Our target was the flagellar export protein FliJ from an unclassified alphaproteobacterium, possibly just one domain of it.

The target sequence: MSMSQSRLRQHRWELDERRRFLAGLEALAARLRRDAQRLHWEIEEETGAGRSEQKTGVVYPIFVEPLLERRKKLERSIADIEAQIIEARETVATAEQELTLHEAAWANRGKGNAAAARRLRR

The starting minibinder: DLEEARERAEAVIESDADPEDKLGGYIQLVRVARLERDREAAEEAMKEAVDFLDRNPDAMLDYLQDGNGVKDPAFVALAAFLFEQEEKRARRR

Structure prediction before any mutation:
């Protein structure tokens, strides 16, 4: 195994690790977004804001506050994860670009060897 | 010390701690197994954590309020494992 081939394998392994990390973040974000949708409908039902005229405000402050606080927590977590997804995507794209350059450099080394071999047959 | 970290995590999991703290214990077991390069132990810890999360659905959100979870490779590995397990359950039907 040559030094260049070992570096290519190392780059591929690192890229796979970064892709797995990104996939985990995306899966978590998708799950939390579904939770946020369910919470949105629960709040709408408790407040009547999307369905009917408000009949009393007393129920709203007492029973809705925990749901509103949970919504804040969920939104913060989703925002944090989305920021990490953006960073992870950039890291993956950079690693993919670097691997492509190394693969191209390796392929060009082979082309040079083939050209030299043709000249030697003469 | 990895043995001390394991013992503390196990103690938290077996205690009266809130579910999000117990989830932190499971994540610590995953972290320790990964540092020991013990894939079987890491997978076992993740399976136990998934079973725990099935019984405690709010623990994940409560854990994330500390903010450190999204940068923790052990937590993200658990999240990926959870998604994979959900896909496997869907296929078995």
């Amino acid at each position: 195994m040559s030094m260049s081939q070992s570096r290519l394998r190392q780059h591929r392994w690192e890229l796979d690790e970064r892709r797995r990390f990104l996939a985990g973040l995306e899966a978590l974000a998708a799950r939390l977004r579904r939770d946020a949708q369910r919470l949105h409908w629960e709040i709408e039902e408790e407040t009547g804001a999307g369905r009917s005229e408000q009949k009393t405000g007393v129920v709203y402050p007492i029973f809705v506050e925990p749901l509103l606080e949970r919504r804040k927590k969920l939104e913060r977590s989703i925002a944090d994860i989305e920021a990490q997804i953006i960073e992870a995507r950039e890291t993956v794209a950079t690693a993919e670009q670097e691997l492509t350059l190394h693969e191209a450099a390796w392929a060009n080394r082979g082309k040079g060897n083939a050209a030299a071999a043709r000249r030697l047959r003469r | 010390d990895l043995e001390e970290a394991r013992e503390r995590a196990e103690a938290v999991i077996e205690s009266d701690a809130d579910p999000e703290d117990k989830l932190g214990g499971y994540i610590q077991l995953v972290r320790v197994a990964r540092l020991e390069r013990d894939r079987e132990a890491a997978e076992e810890a993740m399976k136990e954590a998934v079973d725990f999360l099935d019984r405690n659905p709010d623990a994940m959100l409560d854990y994330l309020q500390d903010g450190n979870g999204v940068k923790d490779p052990a937590f993200v590995a658990l999240a990926a494992f959870l998604f994979e397990q959900e896909e496997k359950r869907a296929r078995r039907r």

Every structure and outcome here was computed, and none has been checked by experiment.

The first mutant, D58->P, had lower predicted affinity than the template, meaning the best design so far. D58, in the binder's fourth helix, had formed a salt bridge with target R70, and the mutant could not be placed with confidence. Proline removes the charge and can disturb a helix, so either might have been responsible.

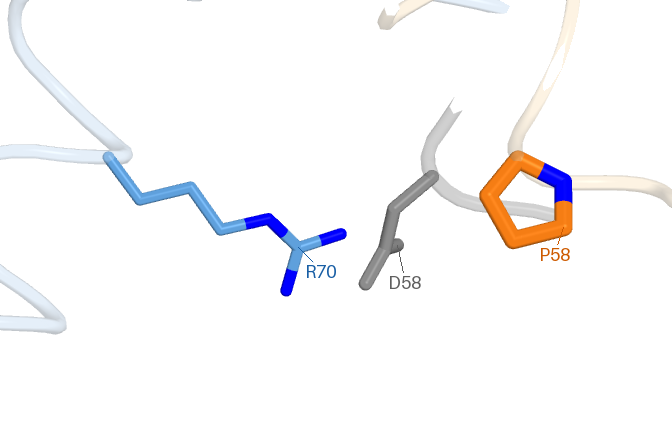
D58->P near target R70, with the old side chain in gray, the new one in orange and target residues in blue, as in all the close-ups. These views use one predicted model apiece and draw its polar contacts as dashes; the description keeps to bonds found in a majority of the models.

Consider M60->A, in the same helix. Predicted affinity was greatly lowered. The methionine had rested against target L28, and with alanine no reliable complex emerged. A methyl group may have been too small to fill that space or support the neighboring binder side chains.

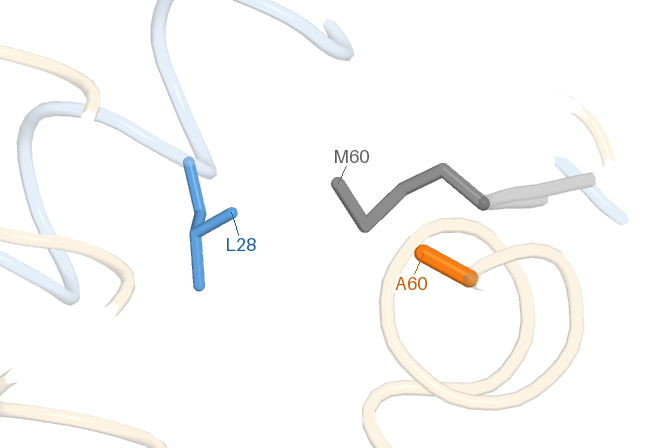
M60->A near target L28.

With F75->Y in place, predicted binding fell sharply. This phenylalanine, in the fifth helix, had also lain against target L28, and the mutant's position was uncertain. Tyrosine adds only a hydroxyl, but a polar group can be costly in greasy surroundings.

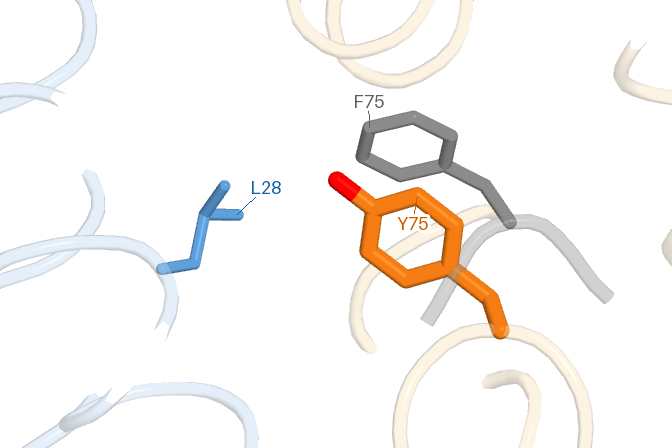
F75->Y near target L28.

For A80->Y, also in the fifth helix, predicted affinity was higher. Alanine had only grazed target G24, whereas tyrosine reached target R20 and A23. Small target side chains leave room here, and the ring probably covered surface that had gone unused. This mutant became the template.

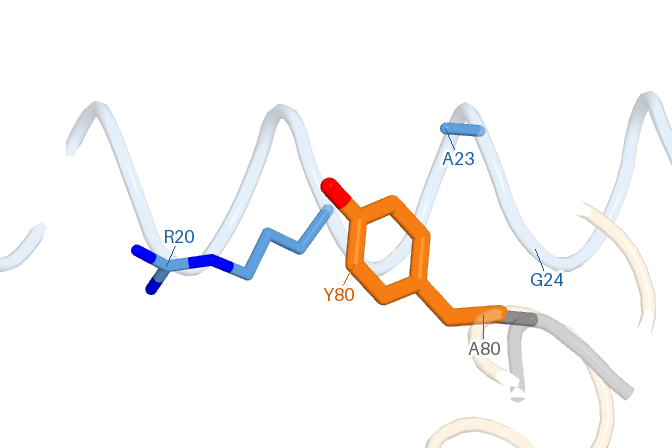
A80->Y with target R20, A23 and G24.

Take D58->I together with K71->E. Expected affinity dropped far below the template's. The first replacement removed the charge that had paired with target R70, and the second reversed the charge of a loop residue that had only brushed target Q84. With two changes and no trustworthy structure, neither could be singled out.

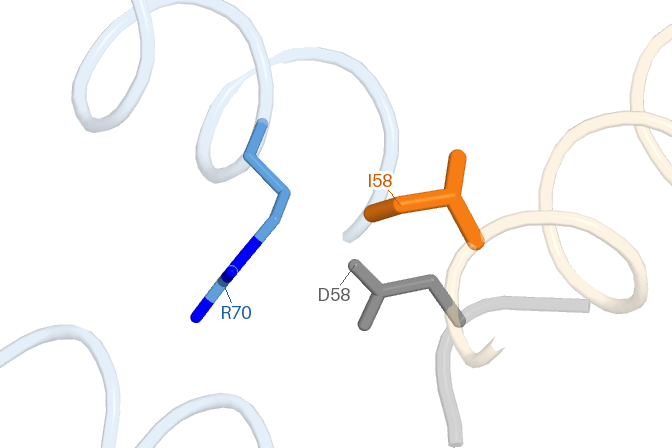
D58->I near target R70.

With R39->K and V76->S, modelled binding fell steeply. R39, in the third helix, had no lasting contact with the target, while V76, in the fifth, had sat against target F21. No dependable complex was found. A small polar serine beside an aromatic ring was the likelier culprit, although it was never tried alone.

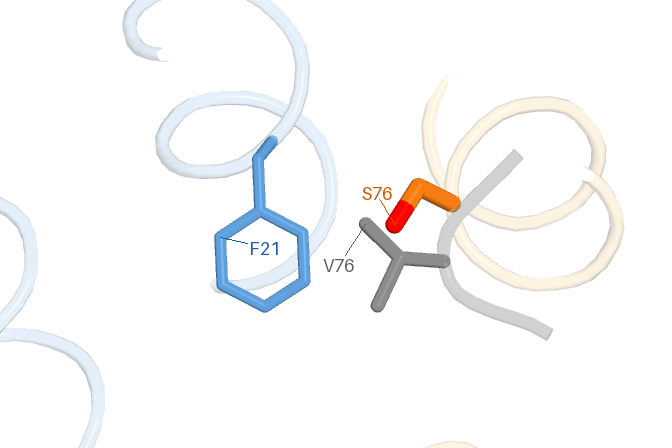
V76->S near target F21.

The mutant A79->M had much lower predicted affinity. In the fifth helix, alanine had fitted against target G24, and methionine met target L28 instead. Meanwhile binder L64 lost touch with target S77, and binder E86 lost its salt bridge to target R31. The longer side chain may have crowded a tight spot and shifted the surrounding helices.

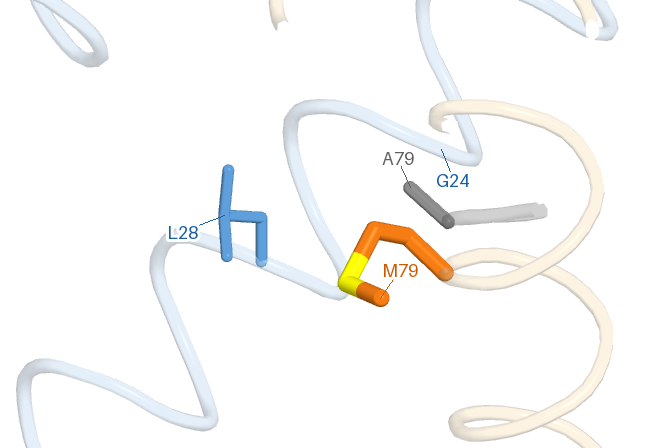
A79->M with target G24 and L28.

Now consider Q65->V, in the fourth helix. Predicted affinity was lowered a great deal. Glutamine had leaned on target K73 and hydrogen bonded to its backbone, as well as to target R76 and S77. The mutant had no convincing placement. Valine's side chain cannot make such bonds and was probably a poor match for this polar patch.

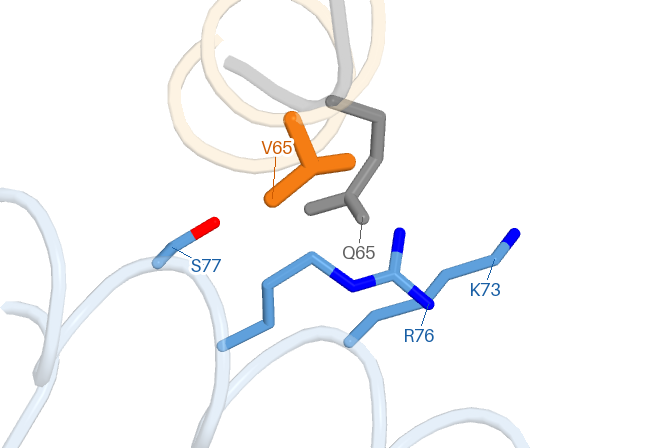
Q65->V, with the mutant laid onto the earlier design's pose, near target K73, R76 and S77.

When L53->I was combined with F75->Y, predicted binding fell a long way. Position 53, in the third helix, made no persistent target contact with either residue. Y75 only skimmed target F21 and L28, where phenylalanine had sat firmly against L28, and binder L64 moved from target S77 to I81. Since tyrosine had also fared badly alone, it was the natural suspect.

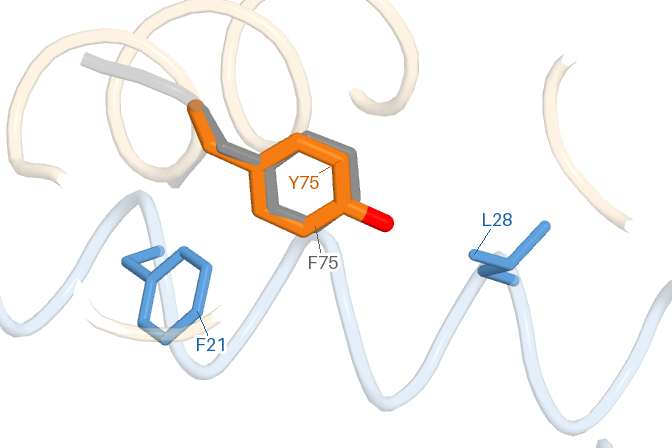
F75->Y, with the old binder laid onto the new pose, near target F21 and L28.

For A79->M with Y80->F, computed affinity was far lower. Methionine again traded target G24 for L28, and binder L64 again left target S77. Phenylalanine kept the contact with target A23 but not with R20. The methionine alone had already caused a large drop, so this said little about the value of the tyrosine hydroxyl.

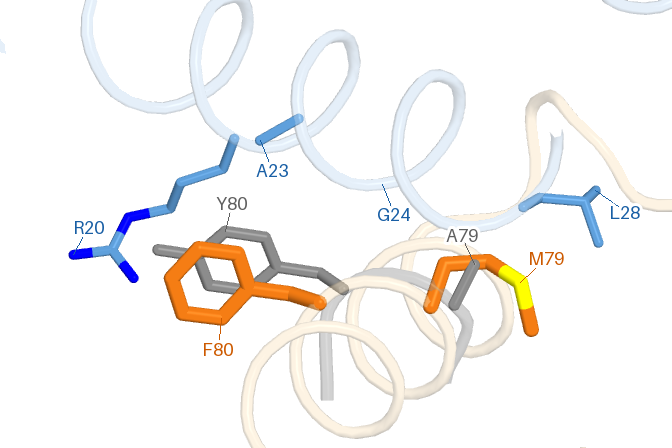
Y80->F and A79->M with target R20, A23, G24 and L28.

Take L61->F with Q65->I, both in the fourth helix. Predicted affinity was lowered. Leucine had touched target R70, K73 and L74, and phenylalanine let go of K73. Isoleucine still lay against K73 but lacked glutamine's hydrogen bonds, and the salt bridge from binder D62 to K73 disappeared. The weakened hold around that lysine plausibly mattered, though the blame could not be divided.

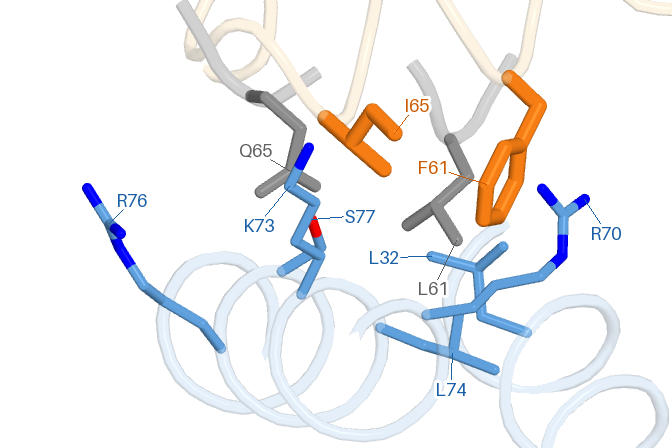
L61->F and Q65->I with target L32, R70, K73, L74, R76 and S77.

With D51->E and V70->I in place, predicted binding rose. Position 51, in the third helix, had no regular target contact before or after. In the loop between the fourth and fifth helices, valine had touched target Q84, and isoleucine reached target D80 and I81 as well. That broader fit was the likely benefit, although it was not tested separately. Binder M60 lost its contact with target L28, suggesting that the earlier alanine result involved more than that contact. Both replacements entered the template.

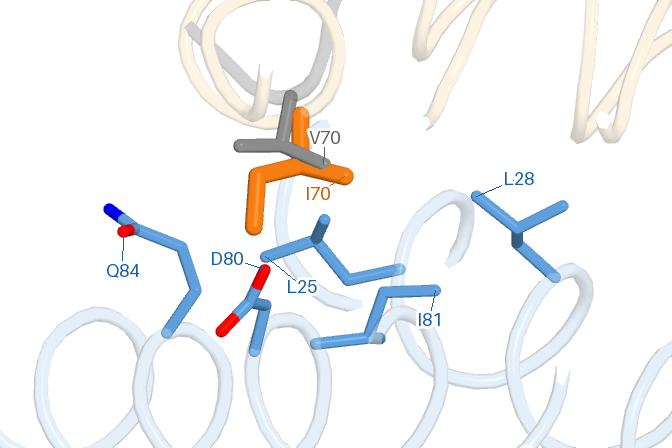
V70->I with target L25, L28, D80, I81 and Q84.

The mutant L64->I had far lower predicted affinity. In the fourth helix, leucine had spanned target L28 and S77, and isoleucine kept only L28. That seems a small change for so large a drop. Isoleucine branches closer to the backbone, so its shape may have suited the helix or the packing less well.

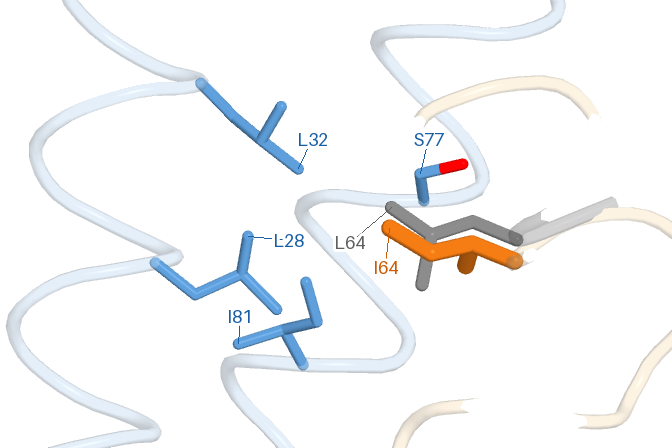
L64->I with target L28, L32, S77 and I81.

Consider F83->E, in the fifth helix. Predicted affinity was raised. Phenylalanine had lain against target A27, and glutamate preserved that contact while adding a salt bridge to target R34. Its carbon stem apparently served well enough for packing, and its charge suited this arginine-rich stretch. This became the new template.

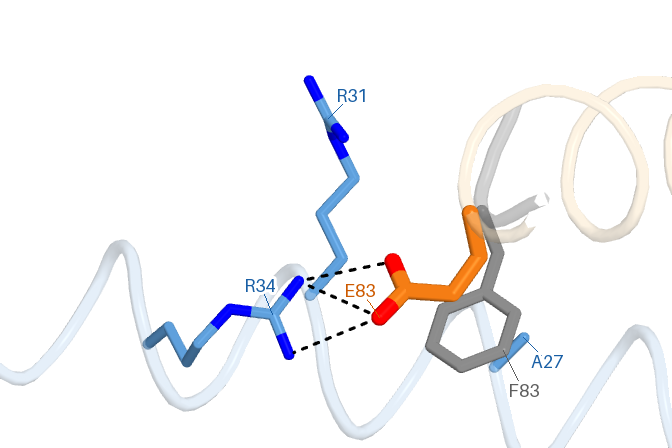
F83->E with target A27, R31 and R34.

With D66->S, modelled binding stayed about level. Neither residue at this fourth-helix position engaged the target consistently. Binder L61 lost its contact with target R70, at no evident cost, and the template was kept.

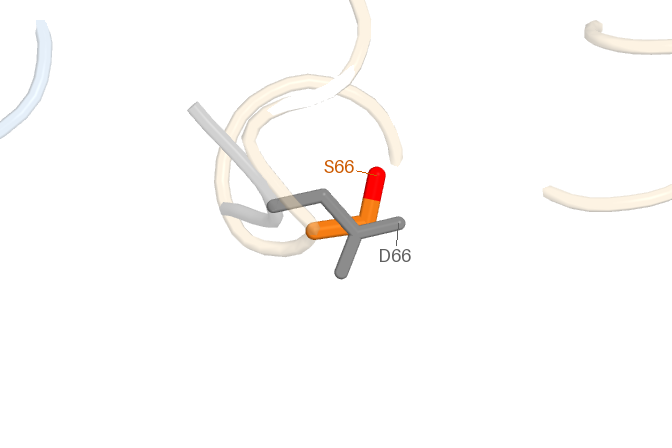
D66->S, with no target residue close enough to be drawn.

For L61->K, predicted affinity was much lower. Leucine had nestled against target L74 and alongside target R70 and K73, and the mutant could not be positioned reliably. Lysine probably brought an unwelcome positive charge between basic residues while giving up a compact hydrophobic contact.

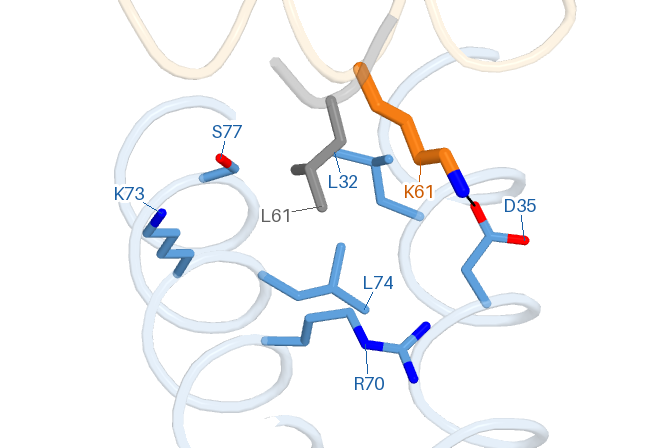
L61->K with target L32, D35, R70, K73, L74 and S77.

Take A79->M with E83->D. Expected affinity was sharply lowered. In this template alanine already touched target L28, so methionine gained no new partner. The shorter aspartate kept target A27 but lost the bridge to target R34. Elsewhere, the binder's own R34 lost its salt bridge to target E17, binder P73 left target F21, and binder V76 left target L25. Given the methionine's history, the cost of aspartate itself remained unclear.

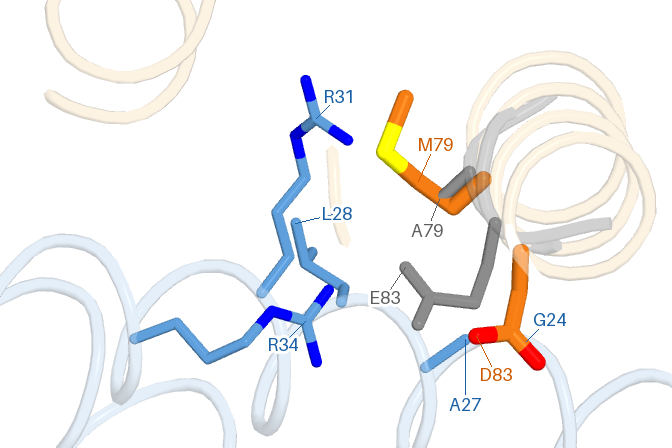
A79->M and E83->D with target G24, A27, L28, R31 and R34.

With Q65->D and N68->G in place, predicted binding was roughly unchanged. Aspartate stayed against target K73 and exchanged glutamine's hydrogen bond to target S77 for a salt bridge with target R76. Loop position 68 had no stable target contact either way, and binder P73 lost touch with target F21. One polar interaction may have compensated for another, and the template was retained.

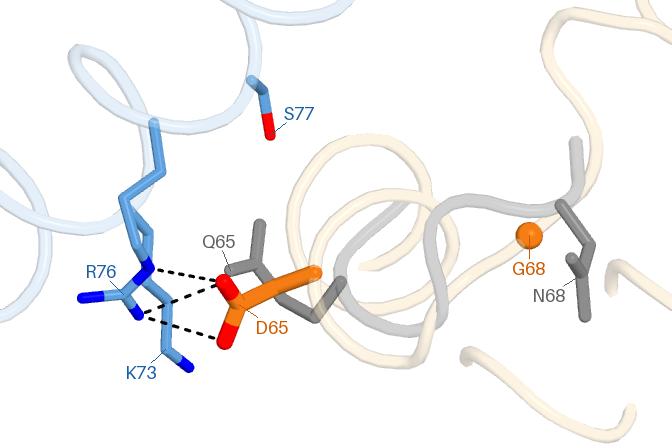
Q65->D and N68->G with target K73, R76 and S77.

The best design overall therefore carried D51->E, V70->I, A80->Y and F83->E. Its predicted binding was far better than that of the starting design, and its interface was modelled with confidence.

The final sequence: DLEEARERAEAVIESDADPEDKLGGYIQLVRVARLERDREAAEEAMKEAVEFLDRNPDAMLDYLQDGNGIKDPAFVALAYFLEEQEEKRARRR

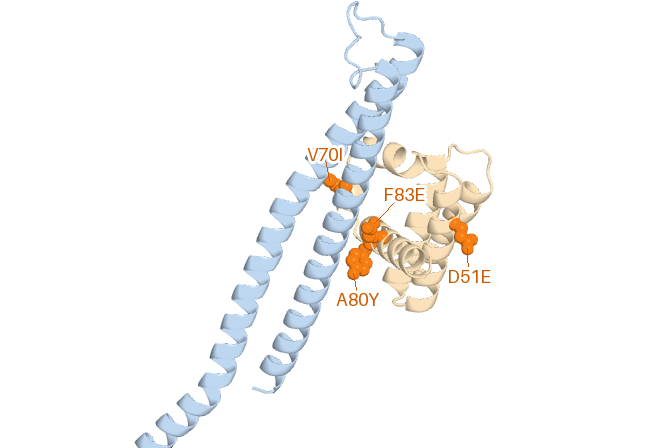
The whole final complex, with the target in pale blue, the binder in pale orange and the side chains that differ from the start as orange spheres.

So what did this target want from a binder? The predictions favored a closely fitted hydrophobic center, built from the fourth and fifth helices. Binder L64, F75 and a small A79 gathered around target L28, while V76 covered target F21, G24 and L25, and L61 met target L74. Methionine was also preferred to alanine at binder position 60. Extra bulk was favored toward the edges, with tyrosine at binder position 80 over target A23 and G24, and probably isoleucine at binder position 70 against target D80, I81 and Q84.

Around that center, the predictions favored acidic partners for the target's basic residues: binder D58 for R70, D62 for K73, E83 for R34 and E86 for R31. Binder R34 supplied the opposite pairing with target E17. Binder position 65 did best with a polar side chain, either glutamine or, in a double mutant, aspartate.

The replacements to avoid, by these predictions, were proline at binder position 58, lysine at 61, isoleucine at 64, valine at 65, tyrosine at 75, methionine at 79 and probably serine at 76. In short, the modelled interface favored preserving the shapes at its center and adding reach or complementary charge at its rim.